Replacements in a minibinder against a bacterial FMN-binding protein

The binder covers a surface with two adjoining parts. One consists of strands and loops that offer exposed backbone and several basic side chains. The other is a helical region in which a hydrophobic patch borders an acidic loop. The target is a putative pyridoxamine 5'-phosphate oxidase-related FMN-binding protein, and the binder is a helical chain of 91 residues. All structures and binding effects described here are computed, and none has been measured.

Target sequence: MDLTDALTWAAKRKHGVLITIRSDGRPQSSDIVYGIRDGLFEISVTNGRAKTANMRRDPRVVLHLTDPATWSYVSFDARAELSESTKRAGDATSDLMVDYYAAVAGEPHPDLGEYRQAMADEGRLLVRLTPTGAVGQVH

Starting binder sequence: MDRERLAELVRRLIRRMDENFEGDPYARLMAAKQKRRALEALRRRDYEAARRAVRHYYFAYLRPGDDPAAAAVAMDEEVQRLFEEIERMLR

Here is the predicted structure of the unmutated complex.
């Protein structure tokens, strides 16, 4: 599968199903909204969710994208790298989350203090997924 | 720029999202703030401020990440069409 073509197609979308590996080897799936920067998928996740714990233990993931309107799908094999969780407003991870929001929204968050505090309250962190392969059918 | 059409699209987007999605507490708080900012900006014909507020209203729900509301908004074709049209008018 041509990974560059798959990423070009994925860049026109926002939603996918992230599949992570539980400690017992069973897959766990969840809906996520992603961004793409520098050929990497980026996702804001909360520290307390099962997907976050799964990726910390085993960074192998699948990101599955479906477009029913065009009878298209692409499934990416990827490896996850996680930032530290936001622990307090003003820490390094809160800076990272501020930068991520600005990249996605095209301008800075209008209420930075409240945003940073929300990132800390939720234990948010940035996950970067490096795609290593793609399988799919696009029309 | 057709200002009446822009105002109509903004109101439609807000109505669609408010009626169909329940965000987490932060999303609800921020969406309410940005909604007020957008509508006030439209009343005073400050279309740059309206554009900024509408974007942040939209991203209050989307906050690209793992929230169920974000996925629901991302999958709503009406929301996506409205947002894209507003963005094109403001470029």
């Amino acid at each position: 599968m041509d990974l560059t073509d798959a990423l070009t197609w994925a860049a026109k979308r926002k939603h996918g199903v992230l599949i992570t590996i539980r400690s017992d080897g069973r897959p766990q799936s969840s809906d996520i909204v992603y961004g793409i920067r520098d050929g990497l998928f980026e996702i804001s996740v909360t520290n307390g969710r099962a997907k976050t714990a799964n990726m910390r233990r085993d960074p192998r993931v699948v990101l599955h994208l479906t477009d029913p309107a065009t009878w298209s799908y692409v499934s990416f094999d990827a490896r996850a790298e996680l930032s530290e969780s936001t622990k307090r407003a003003g820490d390094a991870t809160s800076d990272l989350m501020v930068d991520y929001y600005a990249a996605v929204a095209g301008e800075p968050h209008p209420d930075l203090g409240e945003y940073r505090q929300a990132m800390a309250d939720e234990g948010r962190l940035l996950v970067r997924l490096t795609p290593t392969g793609a399988v799919g059918q696009v029309h | 720029m057709d200002r009446e059409r822009l105002a109509e699209l903004v109101r439609r987007l807000i109505r669609r999202m408010d009626e169909n999605f329940e965000g987490d507490p932060y999303a609800r708080l921020m969406a309410a703030k940005q909604k007020r900012r957008a509508l006030e900006a439209l009343r005073r014909r400050d279309y740059e401020a309206a554009r900024r507020a509408v974007r942040h209203y939209y991203f209050a729900y989307l906050r690209p990440g793992d929230d169920p509301a974000a996925a629901a908004v991302a999958m709503d074709e009406e929301v996506q069409r409205l947002f894209e049209e507003i963005e094109r008018m403001l470029r």

In the starting model, binder helix 2 lies against target His109, Asp111, Glu114 and Ala118, while helix 3 covers target Tyr101, Val104, Ala105 and Glu107. The next binder loop pairs its backbone with target Val33 and Ser44, and helix 4 rests on target Lys14, His15 and Asp31. Replacements always refer to the binder. Each mutant is made from, and compared with, the current lead, which is initially the starting design.

R51A+Y58W is strongly disfavored by the calculation and is not kept. In helix 3, binder Arg51 forms a salt bridge with target Glu107, and binder Tyr58 only grazes target Lys14. Alanine removes the charge and tryptophan adds bulk at the edge of the interface. The mutant has no reliable bound arrangement, and either replacement could be responsible.

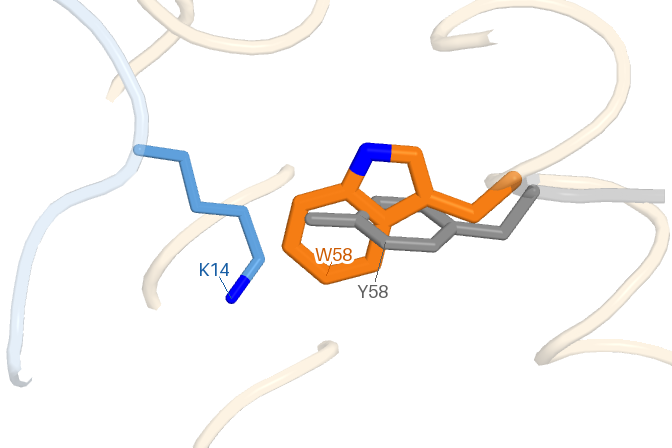
Y58W beside target Lys14, with the old side chain in gray, the new one in orange and target residues in blue. These views use one predicted model apiece and draw its polar contacts as dashes; the text goes by what most predictions agree on, which may be fewer bonds.

K33R+H56F is predicted to impair binding severely, so the lead is unchanged. Binder Lys33, in helix 2, pairs with target Asp111 and Glu114. Binder His56, in helix 3, packs among target Tyr101, Glu107 and Pro110, and hydrogen bonds to Tyr101 and the Pro108 backbone. Arginine preserves the charge, but a phenyl ring cannot make these hydrogen bonds, which may be why the mutant cannot be placed with confidence.

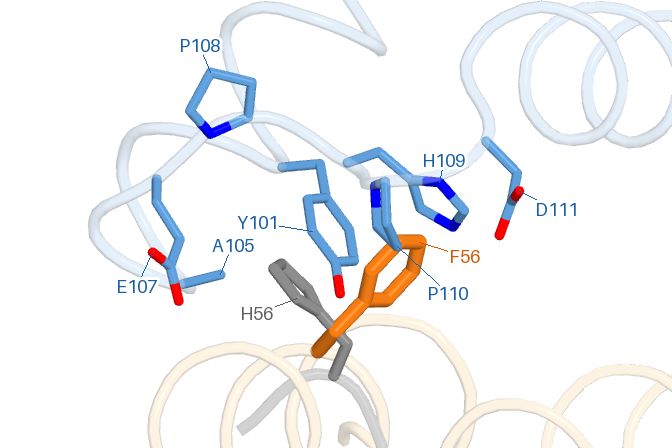
H56F, overlaid on the lead's pose, near target Tyr101, Glu107, Pro108 and Pro110.

M75L is predicted to be highly damaging and is dropped. Binder Met75, in helix 4, rests against target His15, whereas the leucine mutant yields no dependable complex. Leucine is similarly hydrophobic but shorter and branched, so this position may need reach and flexibility.

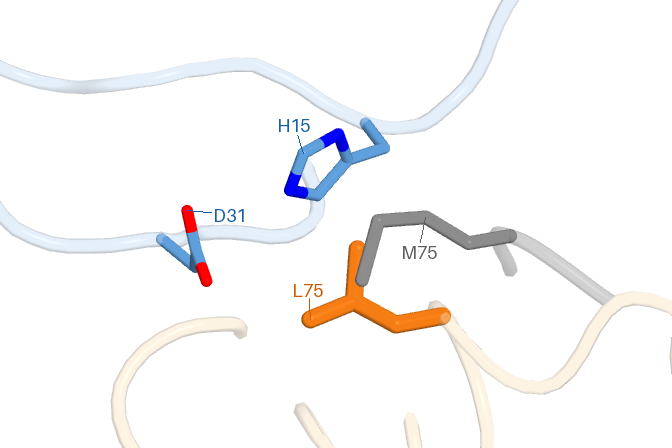
M75L with target His15 and Asp31.

The calculation strongly disfavors H56N+D66T, and neither replacement is retained. Binder Asp66, in the loop after helix 3, forms salt bridges with target Arg49, Lys51 and Arg124, packs against Val45, and hydrogen bonds to the Ser44 and Thr46 backbone. Threonine offers this basic pocket no charge, while asparagine at binder position 56 stays polar but lacks a ring. Both changes plausibly cost something, and the binding mode becomes uncertain.

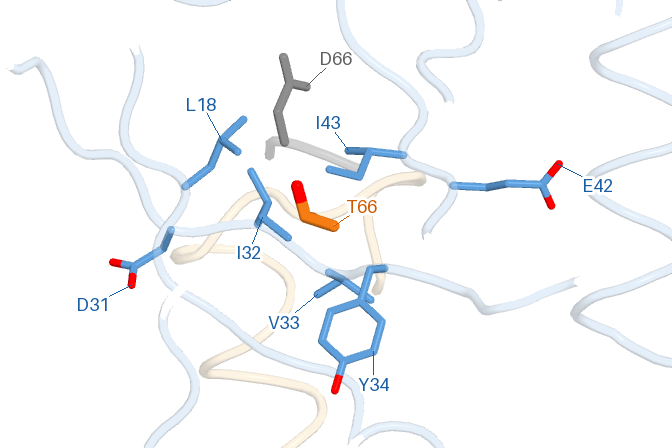
D66T, overlaid on the lead's pose, with target Asp31, Ile32, Val33, Tyr34 and Ile43.

A74S is predicted to impair binding greatly and is set aside. Binder Ala74, in helix 4, packs against target Lys14, and with serine no trustworthy pose emerges. A hydroxyl may suit this nonpolar contact poorly, and serine stabilizes helices less than alanine does. So large a response to so small a change also suggests that the starting pose is easily upset.

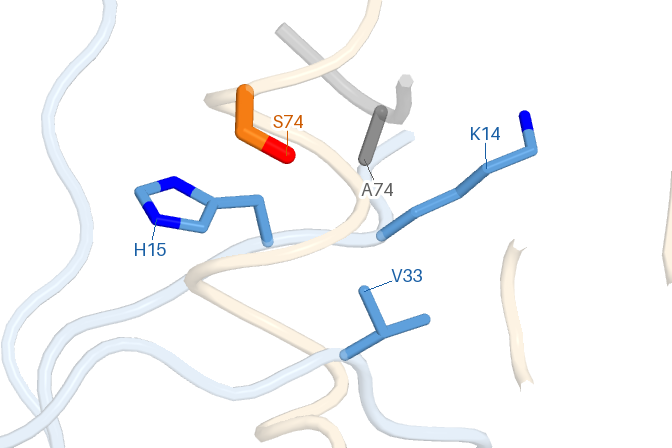
A74S, overlaid on the lead's pose, beside target Lys14, His15 and Val33.

R51K+H56Y is heavily disfavored by the calculation, leaving the lead in place. Lysine at binder position 51 keeps the charge that faces target Glu107, though with less reach. Tyrosine can hydrogen bond, but its hydroxyl lies farther out than the ring nitrogens of binder His56 and may not fit between target Tyr101 and Pro110. The complex is too uncertain to test that reading.

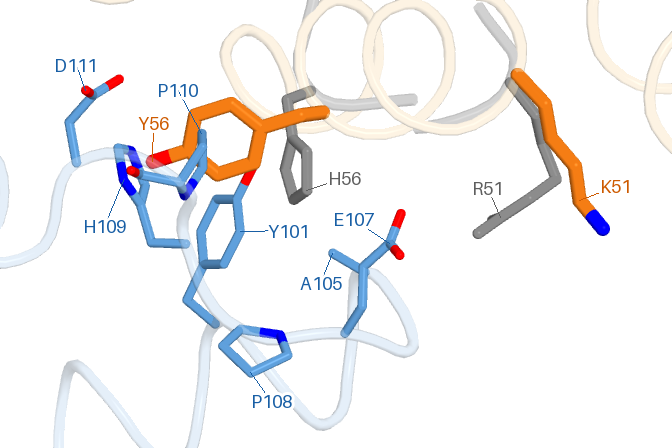
R51K+H56Y, overlaid on the lead's pose, with target Tyr101, Glu107, Pro108 and Pro110.

Y26W+H56F is predicted to be very damaging and is discarded. Binder Tyr26, in helix 2, lies on target Ala118. Tryptophan enlarges that ring, phenylalanine again removes the hydrogen bonding of binder His56, and no credible pose remains. H56F has now fared badly with different partners, which casts suspicion on it without clearing Y26W.

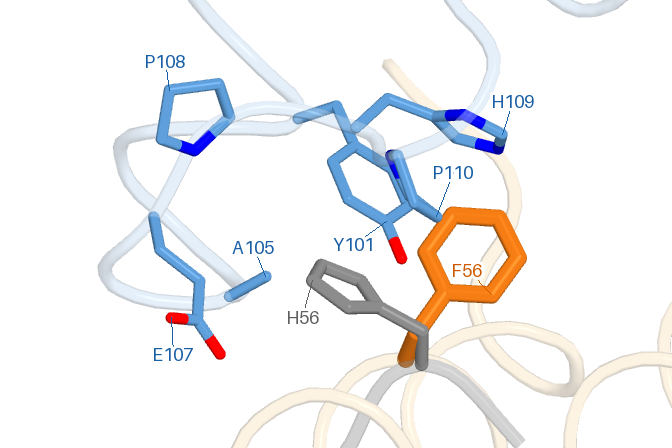
H56F, overlaid on the lead's pose, against target Tyr101 and residues Glu107 to Pro110.

For E22P+H56Q, binding is predicted to be greatly impaired, and the lead stands. Binder Glu22 is a loop residue with no persistent target contact, so proline would probably act through backbone shape. Glutamine can mimic some hydrogen bonds of binder His56, but lacks the flat ring that packs against target Tyr101 and Pro110. The mutant does not settle into a well-defined complex.

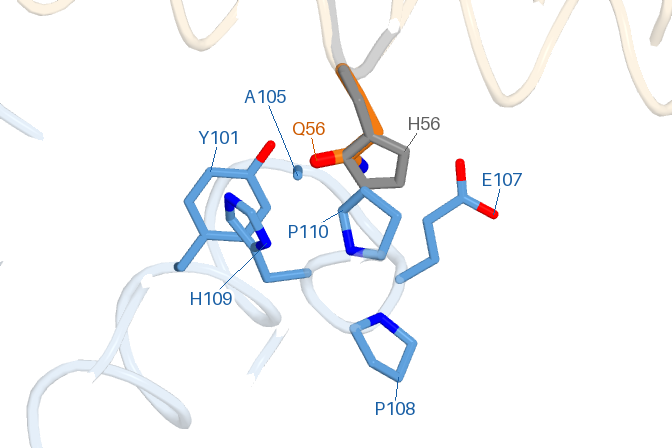
H56Q, overlaid on the lead's pose, near target Tyr101, Glu107, Pro108 and Pro110.

R55I+H56M is strongly disfavored by the calculation and goes no further. Binder Arg55, in helix 3, hydrogen bonds to the target Ala105 backbone and pairs with Glu107. These replacements put hydrophobic side chains in place of it and the neighboring histidine, and the placement of the binder becomes unreliable. The polar groups along this target loop would probably be left without partners.

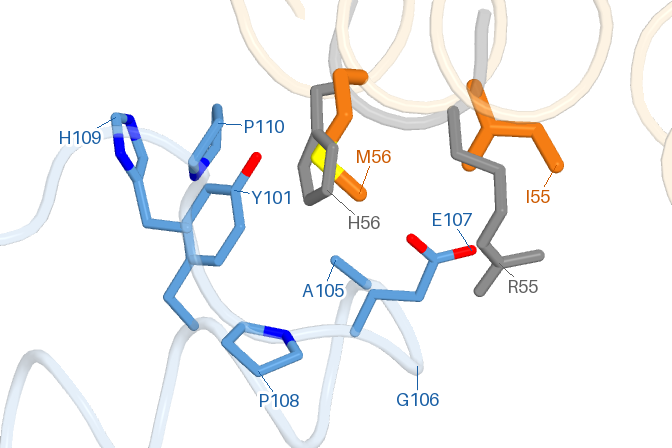
R55I+H56M with target Tyr101, Ala105, Glu107 and Pro110.

F59M is predicted to improve binding, and this mutant becomes the current lead. In binder helix 3, methionine covers the same target residues as phenylalanine: Tyr101, Val104 and Ala105. Elsewhere, binder Asp66 gains a hydrogen bond to target Thr46 but stops packing on target Lys51, and binder Asp67 loses its salt bridges to target Arg49 and Arg124. These contacts do not clearly explain the gain, although a flexible chain may fit the hydrophobic patch more easily than a rigid ring.

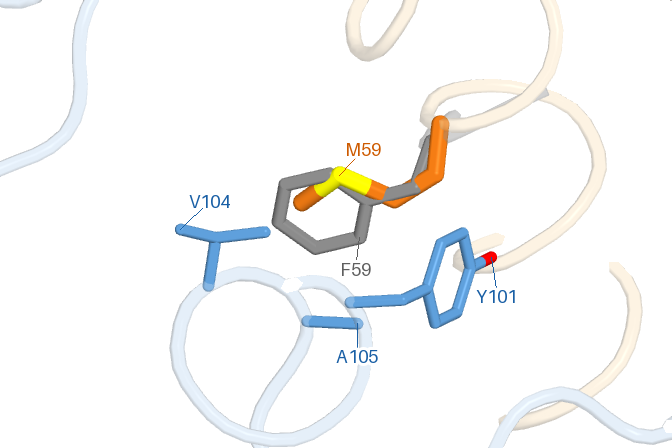
F59M against target Tyr101, Val104 and Ala105.

G65A+A71V is predicted to impair binding, so the lead keeps F59M alone. Binder Gly65, in the loop, makes backbone hydrogen bonds with target Val33 and Ser44. Alanine retains the bond to Val33 but merely packs against Ser44. In helix 4, valine at binder position 71 adds target Ile32 to the existing Asp31 contact. Binder Asp66 regains target Lys51 but loses the Thr46 side-chain bond, and binder Ala70 leaves target Val33. The added bulk may prevent this region from seating closely.

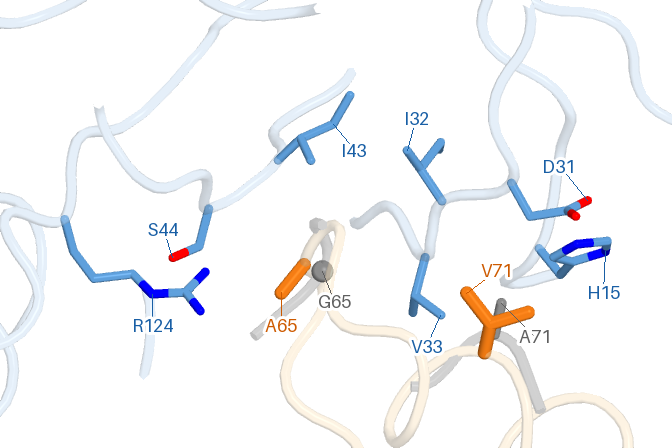
G65A+A71V with target Asp31, Ile32, Val33 and Ser44.

K33R+R55G is predicted to be severely damaging and is not adopted. Binder Lys33 bridges to both target Asp111 and Glu114, whereas arginine engages only Glu114. Glycine at binder position 55 gives up the hydrogen bond to the target Ala105 backbone and makes no lasting contact. It may also weaken helix 3, but the two replacements cannot be weighed separately.

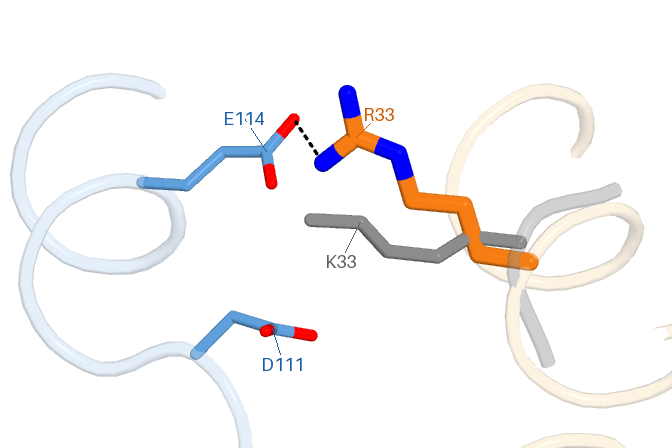
K33R facing target Asp111 and Glu114.

D24T+M75R is favored by the calculation, and both replacements join the lead. Binder Asp24, in a loop, pairs with target Arg124 but lies near the like charge of Glu122, and neutral threonine only brushes these residues. Arginine at binder position 75 keeps methionine's contact with target His15 and adds a salt bridge to Asp31, consistent with the reach that leucine lacks. Binder Asp67 also recovers its bridge to target Arg49. Relieved repulsion, the new charge pairs, or both could account for the gain.

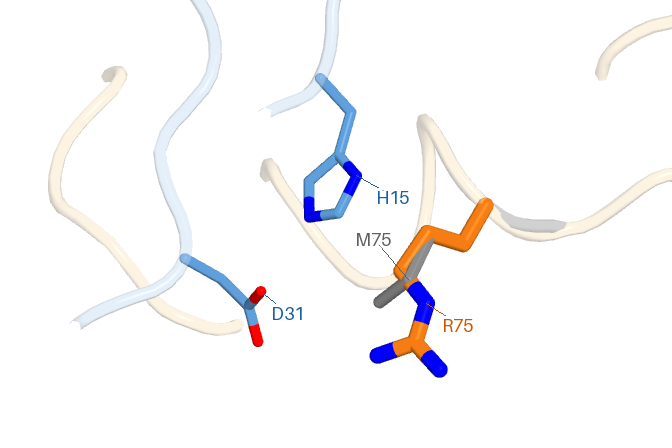
M75R beside target His15 and Asp31.

R37Q+R52F is disfavored by the calculation and is left out of the lead. Binder Arg37, in helix 2, forms a salt bridge with target Asp111, and glutamine makes no stable contact in its place. Binder Arg52, in helix 3, hardly reaches target Glu107, while phenylalanine packs on Glu107 and Pro110. Binder Tyr26, Met30 and His56 pick up contacts, but Met30 leaves target Asp111 and binder Gly65 loses its bond to target Ser44. The extra packing apparently does not repay the lost polar interactions.

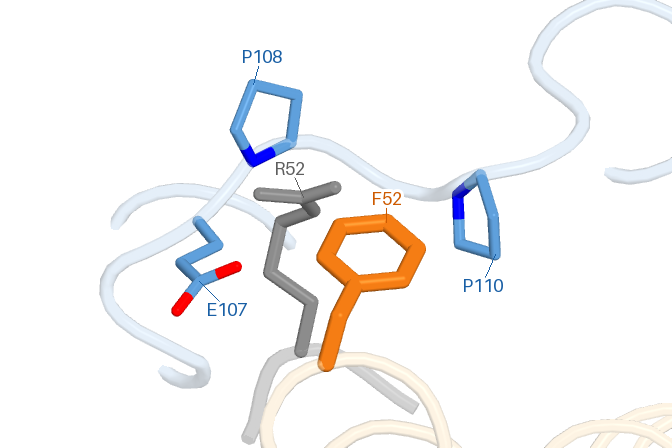
R52F with target Glu107, Pro108 and Pro110.

Y58G+A70F is predicted to impair binding sharply, and the lead is retained. Glycine removes the slight contact of binder Tyr58 with target Lys14. Phenylalanine at binder position 70, in helix 4, touches target Val33 just as alanine does. Nearby contacts are reshuffled, with binder Leu62 leaving target Lys14 and binder Arg63 trading target Val104 for Glu122. These shifts hardly explain the size of the loss, which may reflect a destabilized helix 3 or crowding by the new ring.

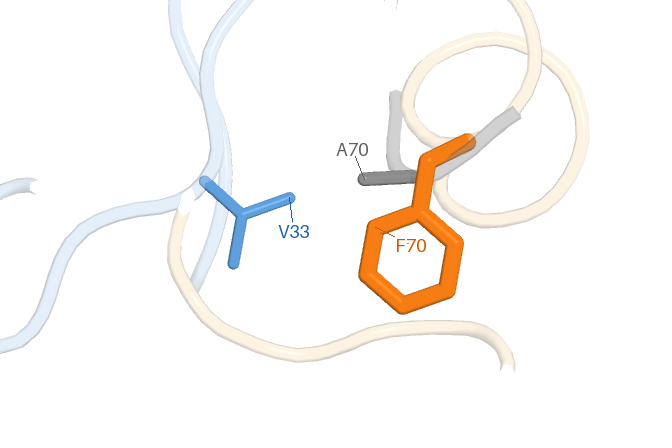
A70F against target Val33.

M30Q+R63Y is predicted to be advantageous and is carried forward. Binder Met30, in helix 2, packs on target His109 and Asp111, and glutamine keeps the first contact while hydrogen bonding to Asp111. In helix 3, binder Arg63 lies on target Tyr101 and Val104, whereas tyrosine spans Val33, Tyr100 and Val104. Binder Met59 packs on target Val104 in this model, and binder Lys33 loses its bridge to Asp111. Each replacement seems better matched to its surroundings, one polar and the other hydrophobic, though neither can be credited alone.

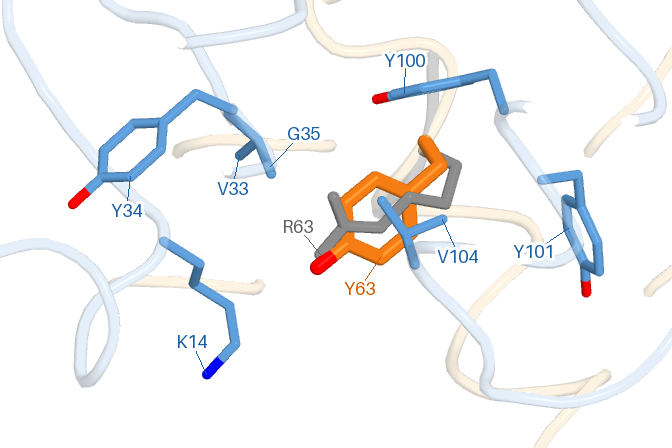
R63Y among target Val33, Tyr100, Tyr101 and Val104.

The best design overall is therefore D24T+M30Q+F59M+R63Y+M75R. It is strongly favored over the starting design by the calculation, and its interface is modelled with confidence.

Final binder sequence: MDRERLAELVRRLIRRMDENFEGTPYARLQAAKQKRRALEALRRRDYEAARRAVRHYYMAYLYPGDDPAAAAVARDEEVQRLFEEIERMLR

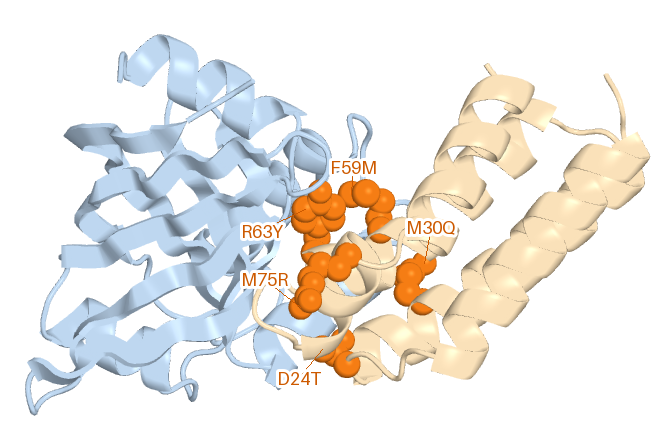
The whole final complex, with the target in pale blue, the binder in pale orange and the side chains that differ from the start as orange spheres.

The predictions favor a binder that covers the target's hydrophobic patch and supplies polar partners on either side. Binder Met59, Leu62 and Tyr63 together cover target Val33, Tyr100, Tyr101, Val104 and Ala105, with a flexible nonpolar chain preferred at 59 and an aromatic ring apparently suited to 63. The acidic stretch at target Glu107, Asp111 and Glu114 is met by basic side chains at binder positions 33, 37, 51 and 55, and by glutamines at 30 and 34. Binder His56 combines ring packing with hydrogen bonding there, and every mutant that replaces it fares much worse, although it is never changed alone.

On the strand side, the predictions favor binder Gly65 for backbone pairing, Asp66 for the basic pocket at target Arg49 and Arg124, small nonpolar residues at binder positions 70, 71 and 74, and a long basic side chain at 75 that reaches target His15 and Asp31. They argue most directly against serine at binder position 74 and leucine at 75. With less certainty, because the replacements come in pairs, they also discourage an acidic residue near target Glu122, glycine within helix 3, added bulk against the target strands, and the exchange of charged or hydrogen-bonding contacts for hydrophobic ones along the acidic loop.